# Changes to a helical minibinder against a Coemansia biformis core-binding domain protein

The starting design is a 63-residue minibinder with three helices, and it rests the first two against a helical surface of its target. That target is a core-binding (CB) domain-containing protein from Coemansia biformis, possibly just one domain of it. All structures and binding effects described here are computed, and none is measured.

Target sequence: MLYTDIELQRAKDIVETCDTVSPRTKGCYSSRIATWIHFCNTCCSGDDLITEQRLADYVEWLVSSGTAEHIRQGTTHIQQVIRNQLHGVMCYWRIQNGGRTDVSDPRQGPIFAEKWQQIAGHYSHLY

Starting design: MNDIEFVVSLFSQNLSSKASLIWAKEFLEAVEEAIEKSSGKEKEHYLNIKEQLEKIIAESEAQ

Structure prediction before any mutation:
């Protein structure tokens, strides 16, 4: 998936606000957050707020995009790619919430949980 | 259910979503590329997938 230089730079600026992560972790998270920003610019009018519904939409988008890449190029480990992308997005979620501990993890909400069970269920039977 | 059929089933569940319609059209482009590069039974498979996607897209646009 391609993101623009502007999207990547914004993701790098976001990650730089987090003083507790290593330079290697910052590189990985920058790419993953840039992918989220690209999704939001394409599908959500550029508002990049992380919500349970948008995370559910995001993982569906990752499945369809990853499967399209597989059709064109022949290999992708879609479920692991999705897990890696979510880890980066959750870093941004914690930044958006200013480290508050009273905000529920959007991955535990019923909308996301149902979508994730559908996706994970499909891929668990392949290997 | 293979991965391609799984994606088609996800699109059919989300007929009212404008974002899902965009993704379905992008997915159809990948399928059309595969049709041009394939032959025989593989091509027949992609043509069937294309028909399913076109029906989903048409139903979504009618809403």
């Amino acid at each position: 998936m391609l993101y623009t230089d502007i999207e990547l730079q914004r993701a790098k600026d976001i990650v730089e606000t987090c003083d507790t992560v290593s330079p290697r972790t910052k590189g990985c998270y920058s790419s993953r957050i840039a992918t989220w920003i690209h999704f939001c610019n394409t599908c959500c009018s550029g508002d990049d707020l992380i919500t349970e519904q948008r995370l559910a939409d995001y993982v569906e988008w990752l499945v369809s995009s990853g499967t399209a890449e597989h059709i064109r190029q022949g290999t992708t480990h879609i479920q692991q790619v999705i897990r890696n992308q979510l880890h980066g997005v959750m870093c941004y979620w914690r930044i958006q919430n200013g480290g508050r501990t009273d905000v529920s993890d959007p991955r535990q909400g019923p909308i996301f949980a149902e979508k994730w069970q559908q996706i994970a269920g499909h891929y668990s039977h392949l290997y | 259910m293979n991965d391609i059929e799984f994606v088609v089933s996800l699109f059919s569940q989300n007929l009212s979503s404008k974002a899902s319609l965009i993704w379905a059209k992008e997915f159809l482009e990948a399928v059309e590329e595969a049709i041009e590069k394939s032959s025989g039974k593989e091509k027949e498979h992609y043509l069937n997938i294309k028909e399913q996607l076109e029906k989903i897209i048409a139903e979504s646009e009618a809403q």

On the binder's first helix, Phe6, Val7 and Leu10 cover the target's surface around Val63 and Gln118, with Ile4 and Phe11 alongside. Binder residues Asp3, Gln13 and Asn14 hydrogen-bond to the target's His122, Gln118 and Glu60, respectively. From the second helix, Trp23 reaches toward the target's Phe39 and Trp61, Phe27 and Ala30 lie around its Ala68, and Glu33 forms a salt bridge with its Arg72.

Each candidate is built from and compared with the parent sequence, meaning the best design so far.

## Glutamate 54 to leucine

With glutamate 54 changed to leucine, the binder is predicted to hold the target about as firmly as before. This position lies on the binder's third helix, and neither side chain makes lasting contact with the target. Trading a charge for a hydrophobic group here appears to offer the interface nothing, so the parent sequence stays.

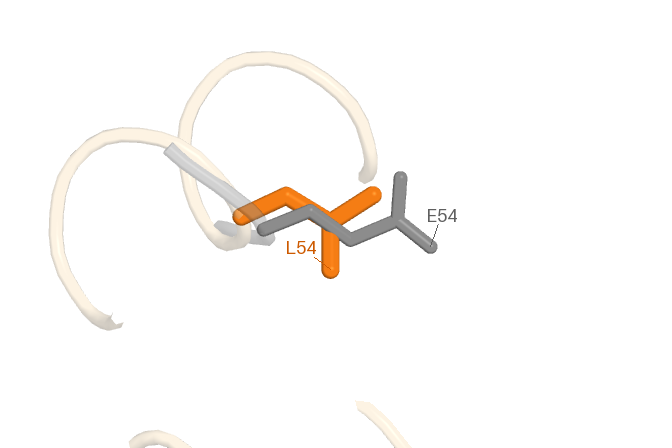
Glutamate 54 to leucine, with the old side chain gray and the new one orange; target residues, blue in these close-ups, are too distant to be drawn. Each close-up shows one of several predicted models, with close polar atoms joined by dashes; the text follows the consensus of the predictions, so the two can differ.

## Glutamate 29 to serine and alanine 34 to leucine

This pair of second-helix changes leaves predicted binding essentially unmoved. The binder's Glu29 only grazes the target's Arg72, and serine loses that touch, while Leu34 settles against the target's Ile71, which alanine hardly reaches. The binder also gains packing from Ile22 to the target's Cys43 and a hydrogen bond from Trp23 to its Glu60. The extra contacts bring no net benefit, and neither change is kept.

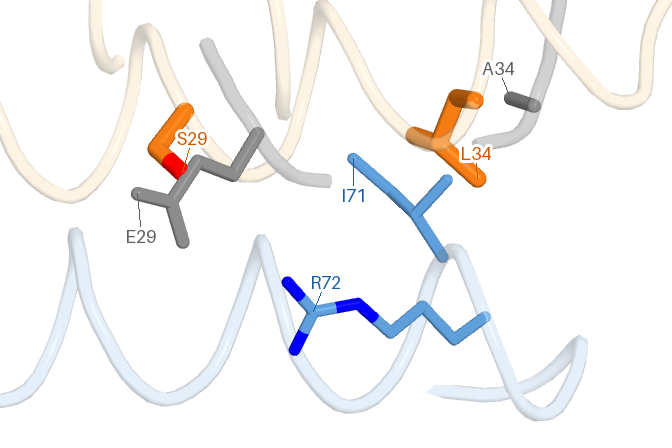
Alanine 34 to leucine and glutamate 29 to serine, with the target's Ile71 and Arg72.

## Asparagine 2 to glutamate

By the model's reckoning, asparagine 2 to glutamate makes a far weaker binder than the parent sequence. Asn2 sits just before the binder's first helix and merely brushes the target's His122, yet with glutamate the model cannot place the binder reliably. So light a contact does not explain so large a loss. Asparagine stays.

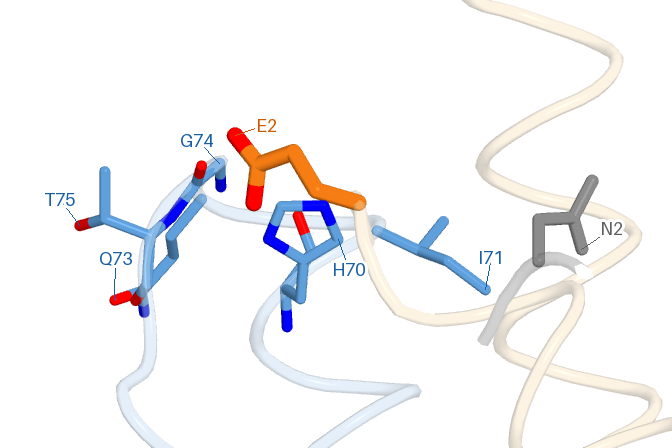
Asparagine 2 to glutamate, overlaid on the parent pose, with the target's His70, Ile71, Gln73, Gly74 and Thr75.

## Tryptophan 23 to phenylalanine and alanine 30 to proline

With tryptophan 23 changed to phenylalanine and alanine 30 to proline, the predicted hold is much weaker, and no dependable pose emerges. In the parent sequence, Trp23 lies against the target's Phe39, Cys43, Asp57, Glu60 and Trp61, and Ala30 against its Ala68 and Arg72. Phenylalanine is smaller but still aromatic, whereas proline lacks the backbone hydrogen a helix needs and may bend the second helix. Proline is the likelier cause, though this candidate cannot separate the changes. Both are dropped.

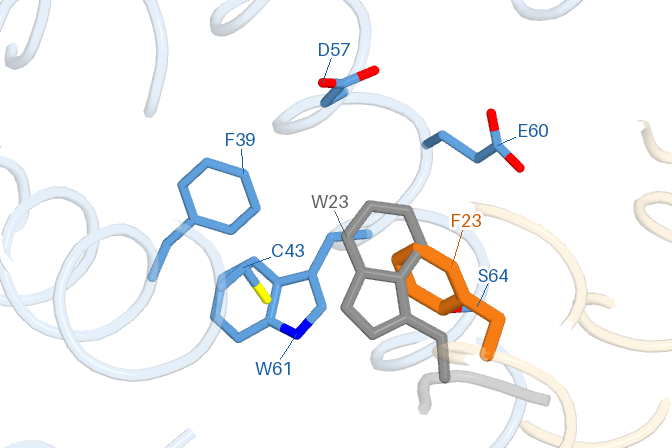
Tryptophan 23 to phenylalanine, overlaid on the parent pose, with the target's Phe39, Cys43, Asp57, Glu60, Trp61 and Ser64.

## Valine 7 to alanine and phenylalanine 11 to leucine

Shrinking these two first-helix side chains impairs predicted binding. Val7 covers the target's Val63, Ser64 and Thr67, but alanine reaches only Thr67. Phe11 rests on the target's Ser64, while leucine just skims Glu60.

Elsewhere, the binder's Leu10 picks up the target's Val63 and its Tyr46 picks up Ile71, while Trp23 loses its packing against Glu60. The smaller pair probably leaves the surface around Ser64 poorly covered, and is not carried forward.

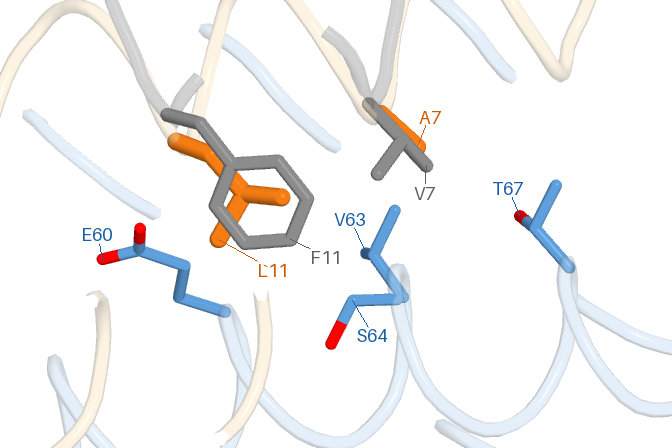
Valine 7 to alanine and phenylalanine 11 to leucine, with the target's Glu60, Val63, Ser64 and Thr67.

## Phenylalanine 6 to serine and tryptophan 23 to lysine

The model rates this double variant a far weaker binder and finds no convincing placement for it. Phe6 normally sits among the target's Val63, Gln118, Ile119 and His122, a space that small, polar serine is unlikely to fill. Lysine at binder position 23 could in principle pair with the target's Asp57 or Glu60, but offers no ring for Phe39 and Trp61. Each contacting helix loses an aromatic group, so either change could be responsible. Neither is kept.

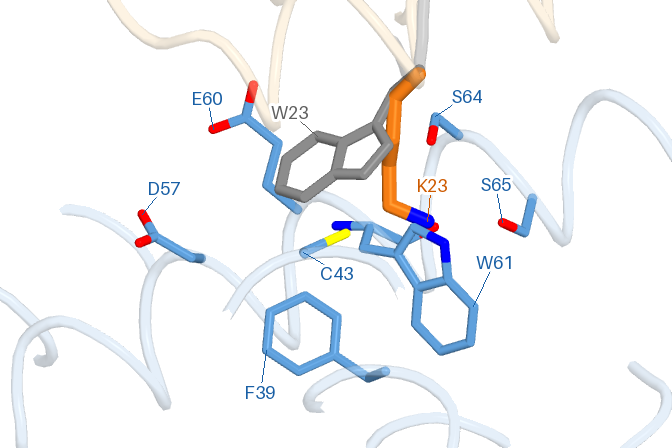
Tryptophan 23 to lysine, overlaid on the parent pose, with the target's Phe39, Cys43, Asp57, Glu60, Trp61, Ser64 and Ser65.

## Phenylalanine 27 to histidine

With histidine replacing phenylalanine 27, the binder is expected to hold the target much less firmly. Phe27 lies on the target's Thr67, Ala68 and Ile71, a patch rich in methyl groups, and the variant's pose is uncertain. Histidine's smaller, polar ring probably suits that patch poorly, since burying its nitrogens without partners is costly. Phenylalanine stays.

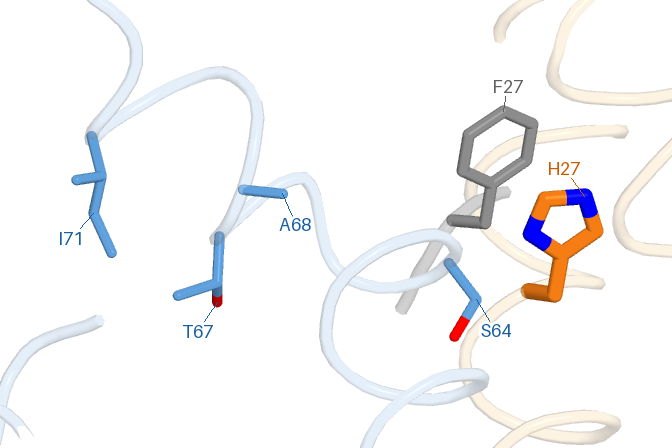
Phenylalanine 27 to histidine, with the target's Ser64, Thr67, Ala68 and Ile71.

## Leucine 10 to asparagine and glutamine 13 to threonine

Together, these changes sharply impair predicted binding and leave no trustworthy pose. The binder's Leu10 lies against the target's Glu60 and Gln118, and Gln13 hydrogen-bonds to Gln118. Although those partners have polar tips, their carbon stems can pack against leucine. Asparagine may spoil that fit, and threonine may be too short to keep the bond. Both changes are discarded.

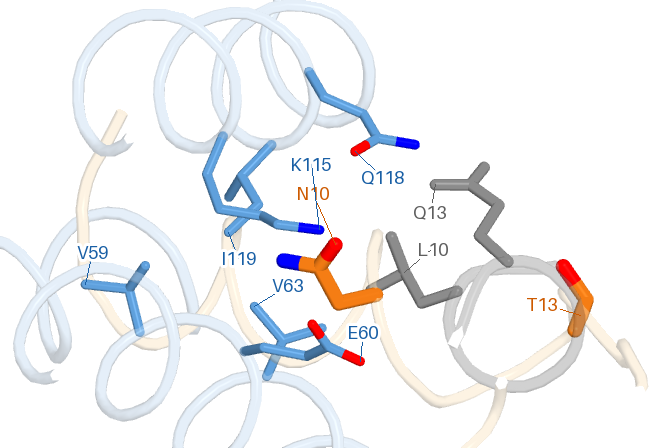
Leucine 10 to asparagine and glutamine 13 to threonine, overlaid on the parent pose, with the target's Val59, Glu60, Val63, Lys115, Gln118 and Ile119.

## Leucine 10 to alanine

By the model's reckoning, leucine 10 to alanine alone gives a far weaker binder, again without a settled pose. Alanine is nonpolar and favors helices, so the likely problem is the missing bulk between the target's Glu60 and Gln118. Losing leucine may therefore be enough to explain the previous candidate too. Leu10 is retained.

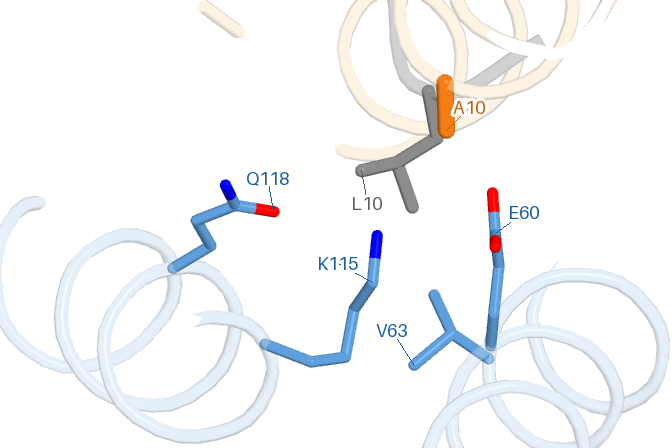
Leucine 10 to alanine, with the target's Glu60, Val63, Lys115 and Gln118.

## Phenylalanine 27 to tyrosine

With tyrosine in place of phenylalanine 27, the modelled hold is weaker. The ring still meets the target's Thr67, Ala68 and Ile71, so the contacts alone do not account for the decline. The added hydroxyl may be awkward in these nonpolar surroundings, consistent with the larger penalty for histidine. The parent sequence stands.

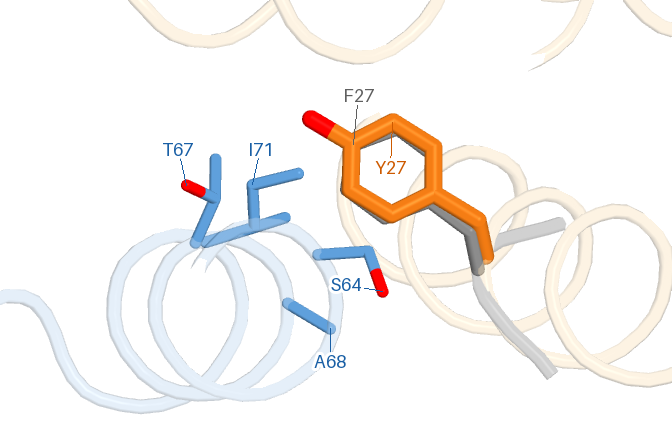
Phenylalanine 27 to tyrosine, with the target's Ser64, Thr67, Ala68 and Ile71.

## Leucine 10 to glutamine and asparagine 14 to threonine

This combination greatly reduces predicted binding, and the model cannot settle on a complex. Glutamine brings a polar amide where leucine packs against the target's Glu60 and Gln118. In the binder's adjoining loop, threonine replaces the asparagine that hydrogen-bonds to Glu60. Since losing leucine alone is already so costly, little can be inferred about position 14. Neither change is adopted.

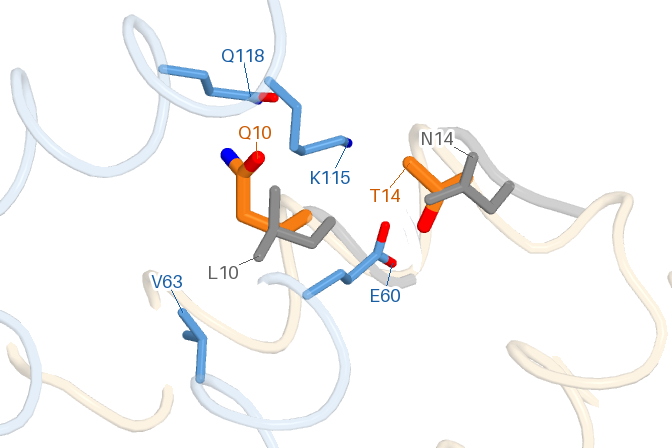
Leucine 10 to glutamine and asparagine 14 to threonine, overlaid on the parent pose, with the target's Glu60, Val63, Lys115 and Gln118.

## Aspartate 3 to proline

The aspartate 3 to proline variant is computed to bind far more weakly, with no reliable pose. Asp3 hydrogen-bonds to the target's His122 from the start of the binder's first helix. Proline is often tolerated in a helix's first turn, so its inability to make that side-chain bond may matter more than its rigidity. The change is dropped.

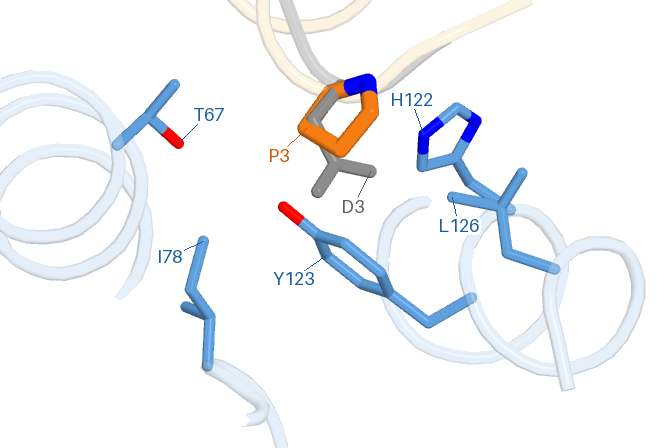
Aspartate 3 to proline, with the target's Thr67, Ile78, His122, Tyr123 and Leu126.

## Isoleucine 4 to asparagine and leucine 10 to tyrosine

With isoleucine 4 changed to asparagine and leucine 10 to tyrosine, the predicted hold is far weaker and the placement uncertain. Asparagine puts a polar group where Ile4 meets the target's hydrophobic Ile71. Tyrosine may be too bulky for leucine's place beside the target's Glu60 and Gln118. Their separate effects are unknown, and both are set aside.

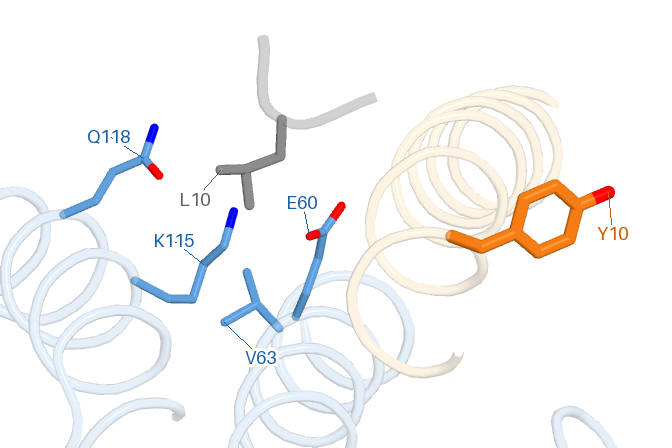
Leucine 10 to tyrosine, overlaid on the parent pose, with the target's Glu60, Val63, Lys115 and Gln118.

## Asparagine 2 to threonine and phenylalanine 27 to tyrosine

These two changes severely impair predicted binding, although the contacts hardly move. The binder's Thr2 brushes the target's His122 as asparagine does, Tyr27 keeps Thr67, Ala68 and Ile71, and the binder's Met1 gains packing on His122. Tyrosine alone costs less, which suggests that threonine adds a penalty the contacts do not reveal. The parent sequence is unchanged.

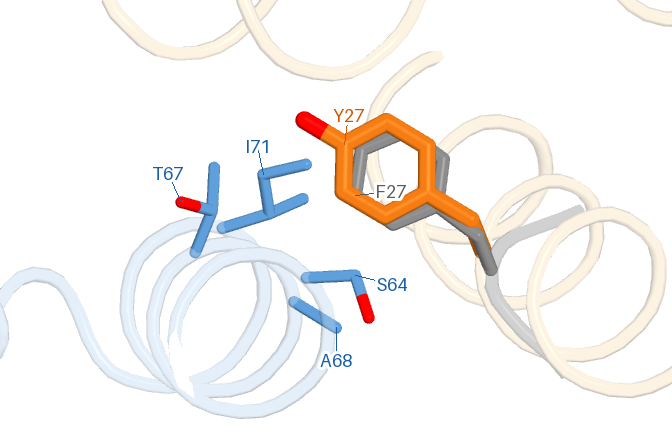
Phenylalanine 27 to tyrosine, with Ser64, Thr67, Ala68 and Ile71 of the target.

## Serine 12 to lysine

By the model's reckoning, serine 12 to lysine makes a stronger binder than the parent sequence. Neither residue keeps contact with the target, so the effect is presumably indirect; lysine favors helices more than serine does and may steady the first helix. The binder's Tyr46 now meets the target's Ile71, but that contact also appears in the weaker candidate with Ala7 and Leu11, so it is no sure explanation. This candidate becomes the parent sequence.

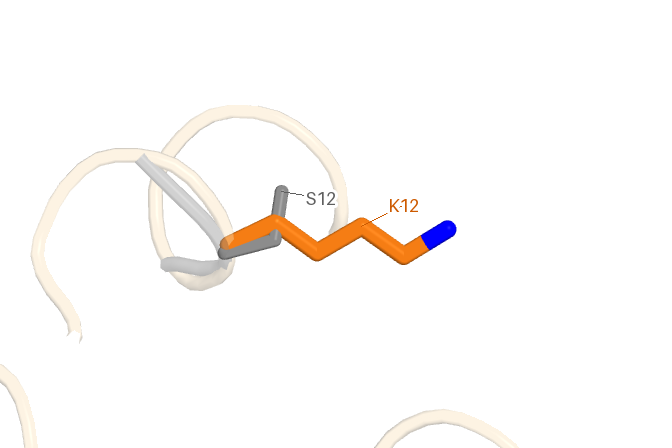
Serine 12 to lysine, with no target residue near enough to be drawn.

## Aspartate 3 to glutamine and tryptophan 23 to phenylalanine

With aspartate 3 changed to glutamine and tryptophan 23 to phenylalanine, the binder is predicted to hold the target more firmly than the Lys12 parent sequence. The longer Gln3 keeps the hydrogen bond to the target's His122, and also bonds to and packs against Thr67 and Tyr123. Phe23 meets the same target residues as tryptophan, which strengthens the suspicion that proline caused the trouble in the earlier pairing.

The binder's Leu10 shifts from the target's Glu60 toward Val63 and Ile119, and Asn14 gains a hydrogen bond to the target's Lys115. The target's Gln118 loses its packing with Phe6 and its bond with Gln13. Glutamine's reach is a plausible source of the gain, but neither change is tested alone. Both are carried forward.

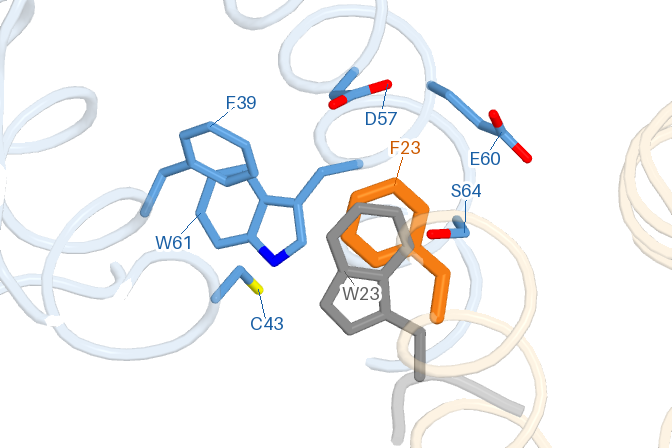
Tryptophan 23 to phenylalanine, with the target's Phe39, Cys43, Asp57, Glu60, Trp61 and Ser64.

## The resulting design

The best design overall carries Gln3, Lys12 and Phe23. It is predicted to bind far better than the starting design, and its interface is modelled with confidence.

Final sequence: MNQIEFVVSLFKQNLSSKASLIFAKEFLEAVEEAIEKSSGKEKEHYLNIKEQLEKIIAESEAQ

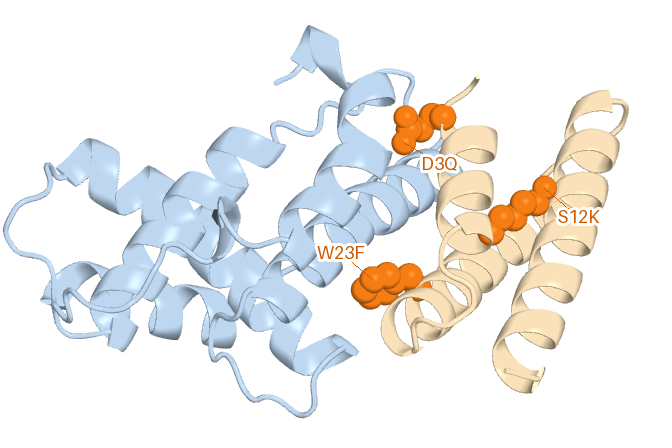
The whole final complex, with the target pale blue, the binder pale orange and the side chains that differ from the start as orange spheres.

## What this target wants from a binder

The predictions favor a hydrophobic face spread over two helices. The clearest preferences are leucine at binder position 10, against the target's Val63, Gln118 and Ile119, and phenylalanine at 27, over its Thr67, Ala68 and Ile71. Paired changes also support keeping Ile4, Phe6, Val7 and Phe11, a small, helix-friendly Ala30, and an aromatic ring at 23 facing the target's Phe39 and Trp61.

Around that face, the favored design uses polar side chains. Its Gln3 reaches the target's Thr67, His122 and Tyr123, Asn14 bonds to Lys115 and Gln118, and Ser20 bonds to Glu60. The binder's Glu33, never varied, keeps its salt bridge with the target's Arg72. Away from the interface, lysine is preferred to serine at binder position 12.

The predictions argue against shrinking the hydrophobic side chains or making them polar, against proline at 3 and probably at 30, and against replacing Asn2 with glutamate or threonine. Additional contacts alone do not ensure better predicted binding.